Student: The target is DNA-directed RNA polymerase subunit omega from the PVC group: MIEALKSDEIVQKVGGRFRLTALIQKRLGEIIDGARPLVERNGMSDLEIVIEEIMQDKITINDGTGGDA

The starting antibody Fv, numbered sequentially along each chain, is: VH: EVQLVESGGGLVQPGGSLRLSCAASGFTLSNYIMNWVRQAPGKGLEWVGEIMVQGDTETTHYAESVKGRFTISRDDSKNSLYLQMNSLKTEDTAVYYCARYVVIFSALSPSSHYLDPWGQGTTVTVSS VL: DIVMTQTPLSLSVTPGQPASISCKSSQSLTARNGTTFLNWVLQKPGQSPQRLIYEASKRASGVPDRFSGSGSGTDFTLKISRVEAEDVGVYYCMQLKGLATFGQGTKLEIK

Tutor: Every structure and every change in binding here is a prediction, not a measurement.

Student: Is predicted binding better after swapping A to V at heavy position 107, or not?

Tutor: Not better; essentially unchanged. In CDR-H3, the alanine only grazes the target's R19, A22, L23 and K26. With valine there is a backbone hydrogen bond to target K26, but it brings no clear benefit. The starting design remains the parent sequence, the one each swap is made on.

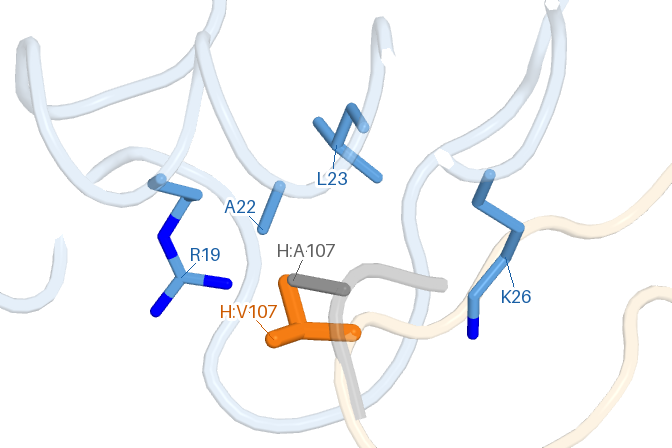
Heavy A to V at position 107, with the old side chain gray, the new one orange, and target R19, A22, L23 and K26 blue. Dashes in these pictures mark polar contacts in a single prediction; only those that persist from model to model count as bonds in the text.

Student: I'm deciding whether to order K to Y at light position 97. Is it expected to bind better or worse than the parent sequence?

Tutor: Far worse; predicted binding drops sharply. This CDR-L3 lysine hydrogen bonds to the backbone of target D33, lies against G34 and A35, and pairs backbone to backbone with R36. The tyrosine variant has no reliable modelled placement. A rigid ring may fit poorly where a slender chain follows the target's loop, so lysine stays.

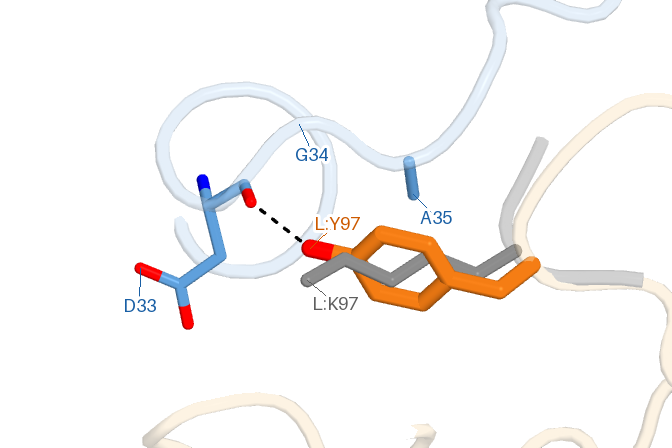
Light K to Y at position 97, beside target D33, G34 and A35.

Student: Can I order E to T at heavy position 50, Y to F at heavy position 101 and N to P at light position 33 together without worrying about losing binding?

Tutor: No, binding is predicted to fall steeply. In the parent sequence, heavy E50 forms a salt bridge with target R36, heavy Y101 rests on target L38, and light N33 hydrogen bonds to target E30 and the K26 backbone. Threonine lacks the charge, phenylalanine the hydroxyl and proline the side-chain amide. The variant's pose is uncertain, and no single swap can take the blame.

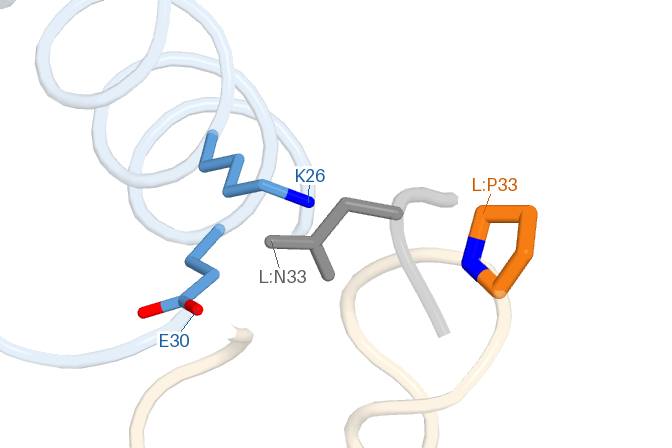
Light N to P at position 33, overlaid on the parent sequence's pose, with target K26 and E30.

Student: Compare K to I at light position 97 with the parent sequence: which is predicted to bind more tightly?

Tutor: The parent sequence. Isoleucine cannot make lysine's side-chain hydrogen bond to the target's D33 backbone, and the variant settles into no convincing pose. The loss is smaller than with tyrosine, but both results suggest that this spot favors a long, flexible chain with a positive tip.

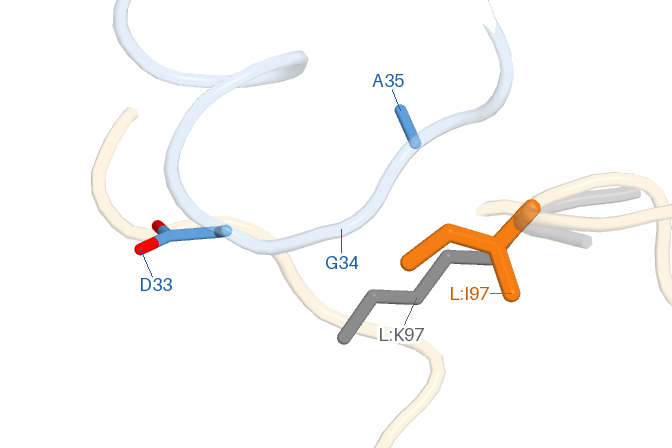
Light K to I at position 97, beside target D33, G34 and A35.

Student: Good or bad for predicted binding: Y to V at heavy position 101, R to N at light position 32 and F to I at light position 37?

Tutor: Very bad. Heavy Y101 normally meets target L38, light R32 forms a salt bridge with target D33, and light F37 sits against target E30 and A35. The variant gives up two rings and a charge, and cannot be placed with confidence. Any of those losses might matter, and none of the swaps is kept.

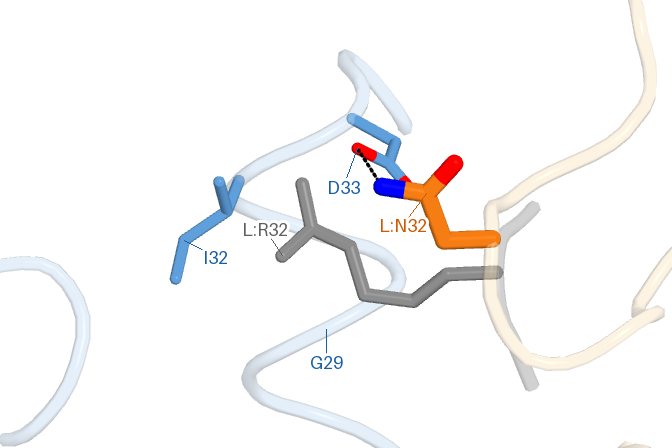
Light R to N at position 32, near target G29, I32 and D33.

Student: Were the binder to carry L to K at heavy position 108, how would it fare?

Tutor: It is predicted to be on par with the parent sequence, which stays. Either side chain only skims target K26 and D63, so the added charge seems to find little to do. Elsewhere, light R51 gains a salt bridge to target D68, without evident benefit.

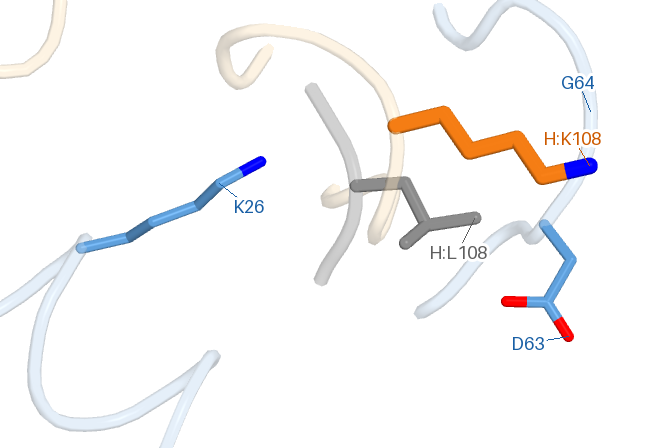
Heavy L to K at position 108, near target K26, D63 and G64.

Student: Is computed binding better after V to E at heavy position 53, or not?

Tutor: Not better; about the same, so valine stays. This CDR-H2 residue hydrogen bonds to target K58 through its backbone, which glutamate does too. No salt bridge forms despite the opposite charges. Heavy I104 also loses touch with target G67, at no apparent cost.

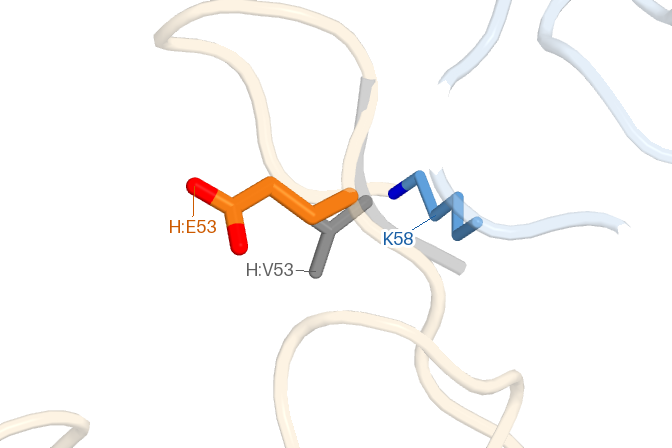
Heavy V to E at position 53, with target K58.

Student: I'm considering ordering L to Q at light position 99. Does it bind better or worse in the predictions?

Tutor: Neither, it's about the same. Leucine leans on target R36, while glutamine hardly reaches it, and the salt bridge from light R51 to target D68 appears again. The leucine contact looks dispensable, though the parent sequence is unchanged.

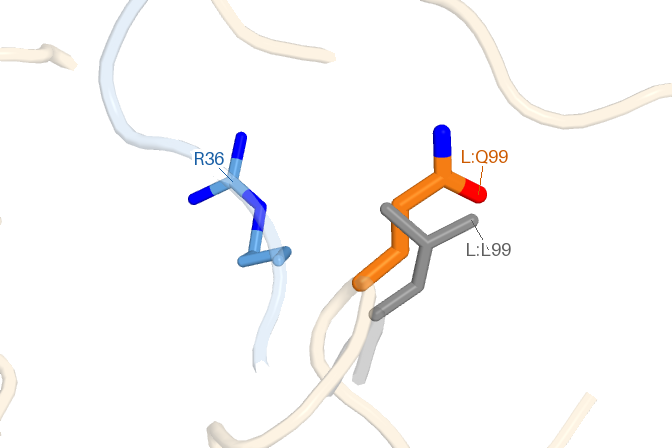
Light L to Q at position 99, with target R36.

Student: Can I order R to W at light position 32 without risking binding?

Tutor: No, binding is expected to drop. This CDR-L1 arginine lies against target G29 and D33, holding D33 with both a backbone hydrogen bond and a salt bridge. The tryptophan variant has no trustworthy pose. Its bulk probably cannot substitute for the charge pairing, so arginine stays.

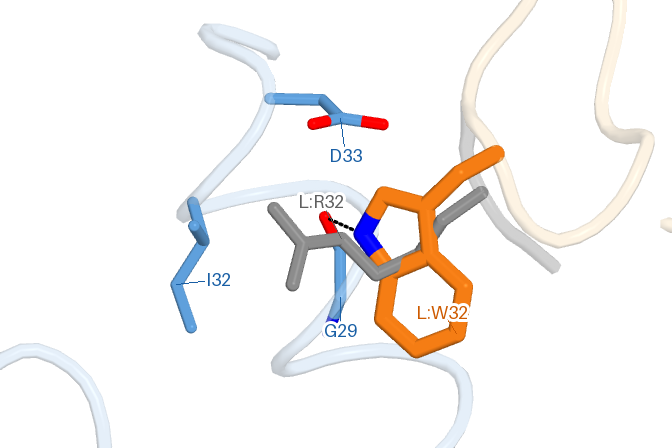
Light R to W at position 32, near target G29, I32 and D33.

Student: Which is modelled to bind more tightly, G to L at light position 98 or the parent sequence?

Tutor: The variant, which becomes the parent sequence. Glycine in this CDR-L3 position just brushes target R36, and leucine just brushes G34 and R36. Farther off, target D68 gains a salt bridge from light R51 and a backbone hydrogen bond from light S61. That bridge also appears in neutral variants, so the contacts don't clearly explain the gain.

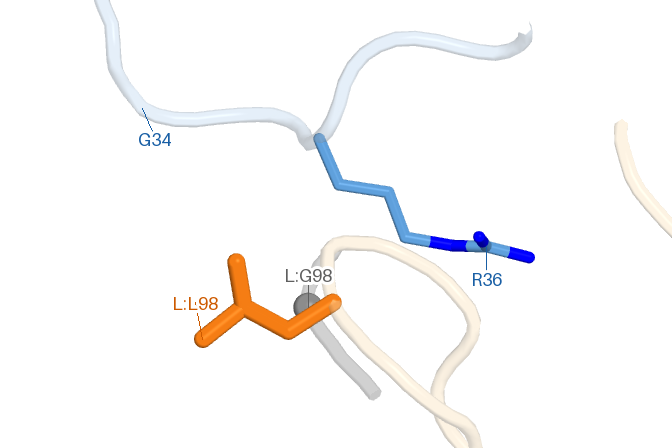
Light G to L at position 98, near target G34 and R36.

Student: Good or bad for binding: I to V at heavy position 104?

Tutor: Bad, by prediction. This CDR-H3 isoleucine touches target T60, N62, G67 and A69, whereas valine keeps only N62. Heavy S106 also loses its hydrogen bond to the target's G64 backbone. In this setting, the extra carbon may help hold the target's tail against the loop. The parent sequence stands.

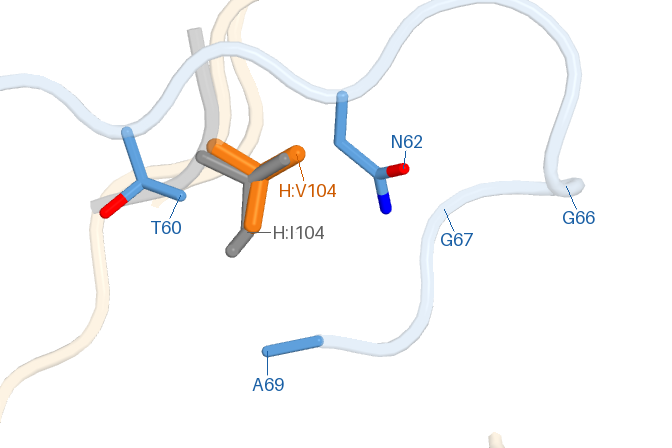
Heavy I to V at position 104, with target T60, N62, G66, G67 and A69.

Student: Were the binder to carry N to Y at light position 33, how would it fare against the parent sequence?

Tutor: Better, the predictions say, and the swap is carried forward. Asparagine hydrogen bonds to target E30 and the K26 backbone. Tyrosine instead lies along target Q25 and K26 and hydrogen bonds to Q25, so its ring plausibly covers the helix better. Other contacts shift too: heavy H113 replaces heavy S111 in bonding to target E30, and heavy F105 trades target R27 for A22 and I61.

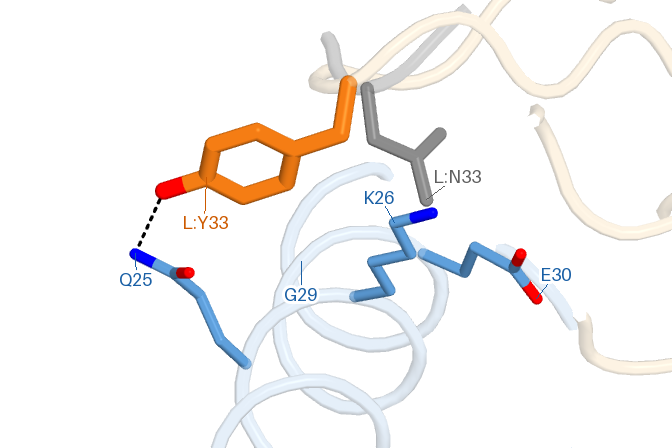
Light N to Y at position 33, with target Q25, K26, G29 and E30.

Student: Is predicted binding better after F to L at heavy position 105, or not?

Tutor: Not better; about level, so phenylalanine stays. The ring contacts target A22, L23, K26 and I61, while leucine contacts L23, K26, R27 and I59. Both keep the backbone pairing with target T60 and N62. That pairing plus a sizeable hydrophobic side chain appears to be enough.

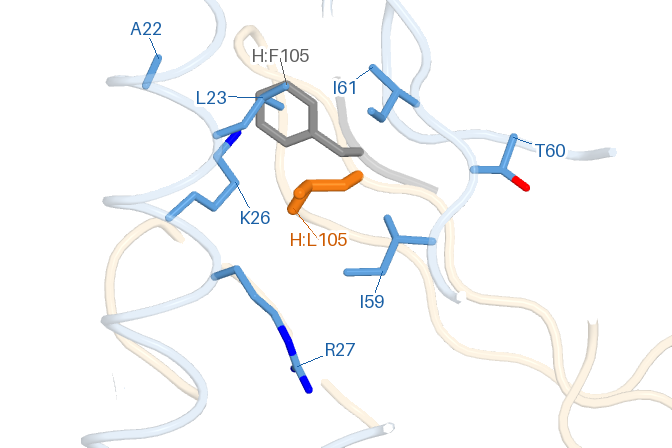
Heavy F to L at position 105, among target A22, L23, K26, R27, I59, T60 and I61.

Student: I'm weighing an order for N to S at heavy position 31. Is binding expected to be better or worse?

Tutor: Neither, it's much the same. In CDR-H1, both polar residues make only glancing contact with target D57 and K58, so there seems little to gain or lose. The swap is not kept.

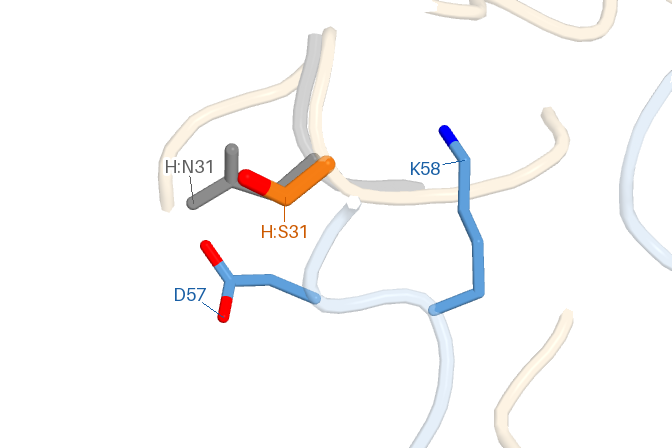
Heavy N to S at position 31, near target D57 and K58.

Student: Can I order H to G at heavy position 113 without worrying about binding?

Tutor: No, predicted binding drops a long way. Histidine hydrogen bonds to target E30, and glycine makes no lasting contact. Light F37 also loses target E30, and light Y33 loses target Q25. Heavy F105 shifts and heavy S30 gains a bond to target K58, without making up the loss. Histidine, which stays, may help organize the neighboring loops, while glycine may loosen CDR-H3.

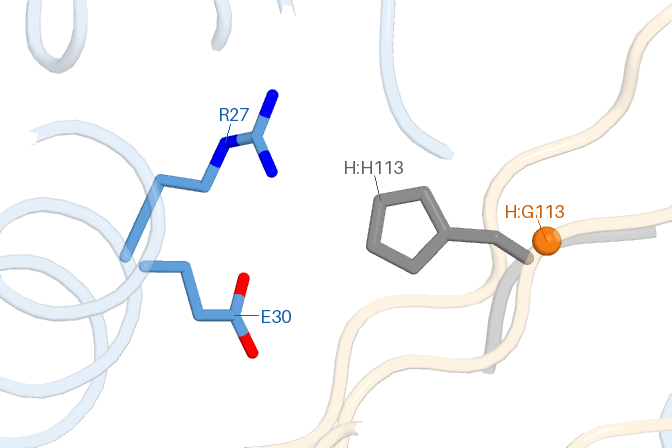
Heavy H to G at position 113, with target R27 and E30.

Student: Take three heavy swaps together: Q to S at position 54, I to V at position 104 and A to V at position 107. Which is predicted to bind more tightly, this variant or the parent sequence?

Tutor: The variant, and all three swaps enter the parent sequence. Heavy S54 keeps glutamine's contacts with target V39 and E40, including the hydrogen bond to the E40 backbone, but gives up Q56. Heavy V104 keeps target N62 and loses T60. Heavy V107 retains a backbone bond to target K26 and adds packing against R19, while heavy S30 gains a backbone bond to target K58.

On earlier parent sequences, the swap at 104 alone is unfavorable and the one at 107 neutral. Serine is never tried alone, so the credit belongs to the combination.

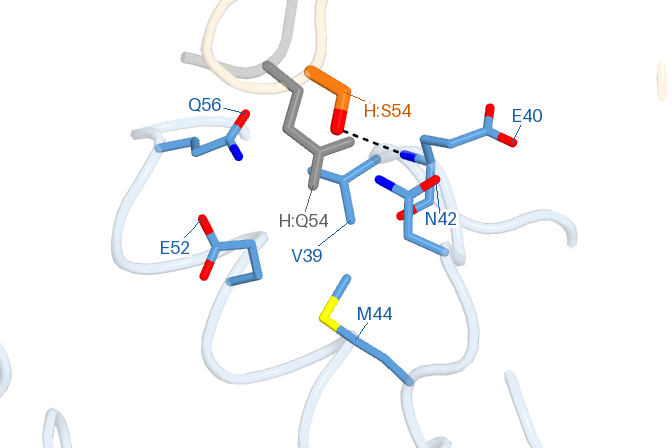
Heavy Q to S at position 54, with target V39, E40, N42, M44, E52 and Q56.

Student: Good or bad for predicted binding: R to N at light position 32, by itself?

Tutor: Bad. Asparagine keeps the contact with target G29 and the backbone bond to D33, but replaces the salt bridge with a neutral hydrogen bond. Light Y33 regains a hydrogen bond to target Q25, and heavy L108 slips off target G64. Together with the tryptophan result, this points to the positive charge mattering. Arginine stays.

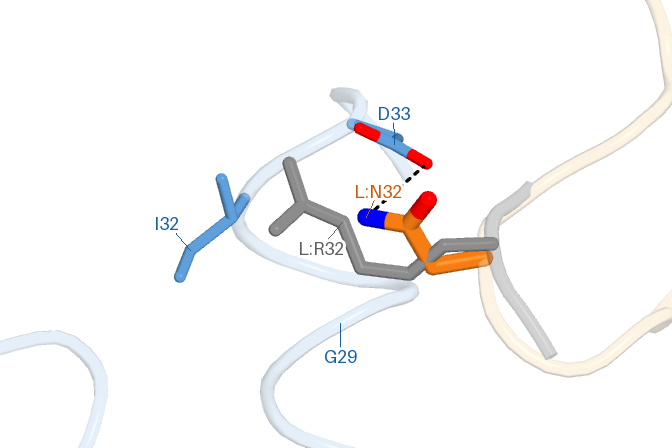
Light R to N at position 32, beside target G29, I32 and D33.

Student: Were the binder to carry Y to L at light position 33, how would it fare?

Tutor: It is expected to do worse than the parent sequence. Tyrosine here rests against target Q25. Leucine touches both Q25 and K26, while heavy L108 loses target G64. The local contacts don't explain the drop, though tyrosine's broad ring may suit this surface better than either leucine or asparagine.

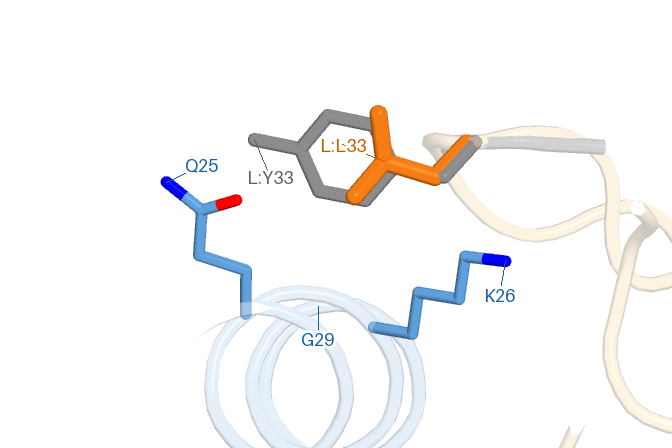
Light Y to L at position 33, with target Q25, K26 and G29.

Student: Which design comes out best overall?

Tutor: The one with light G to L at position 98 and N to Y at position 33, plus heavy Q to S at position 54, I to V at position 104 and A to V at position 107. It is predicted to bind far better than the start, with a confidently modelled interface. Its sequence is: VH: EVQLVESGGGLVQPGGSLRLSCAASGFTLSNYIMNWVRQAPGKGLEWVGEIMVSGDTETTHYAESVKGRFTISRDDSKNSLYLQMNSLKTEDTAVYYCARYVVVFSVLSPSSHYLDPWGQGTTVTVSS VL: DIVMTQTPLSLSVTPGQPASISCKSSQSLTARYGTTFLNWVLQKPGQSPQRLIYEASKRASGVPDRFSGSGSGTDFTLKISRVEAEDVGVYYCMQLKLLATFGQGTKLEIK

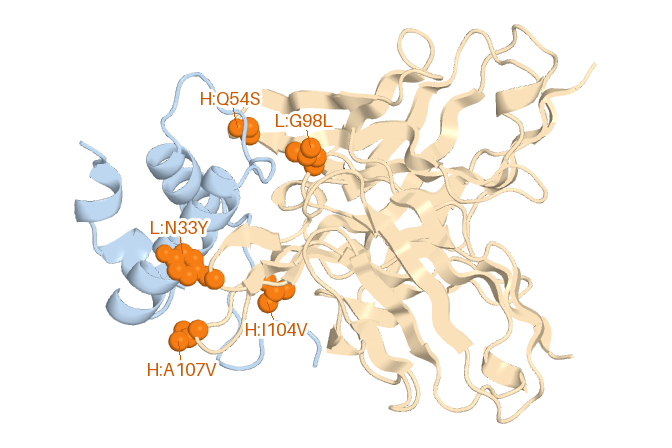
The whole final complex, with the target pale blue, the binder pale orange and side chains that differ from the start as orange spheres.

Student: So what does this target want from a binder?

Tutor: The predictions favor polar partners for its acidic patch: arginine at light 32 for target D33, lysine at light 97 along target D33 to R36, and histidine at heavy 113 for target E30. They also favor tyrosine at light 33 against the helix and, for unclear reasons, leucine over glycine at light 98.

CDR-H3 pairs its backbone with target T60 and N62, with either phenylalanine or leucine serving at heavy 105. Heavy E50, heavy Y101 and light F37 keep their contacts in the best design, but are changed only in groups, so their separate worth is unknown. Heavy 31, 53 and 108 and light 99 tolerate the swaps tried.

The predictions argue against removing the positive charges at light 32 and 97, stripping the side chain from heavy 113, replacing the ring at light 33 with leucine, or shortening heavy I104 on its own.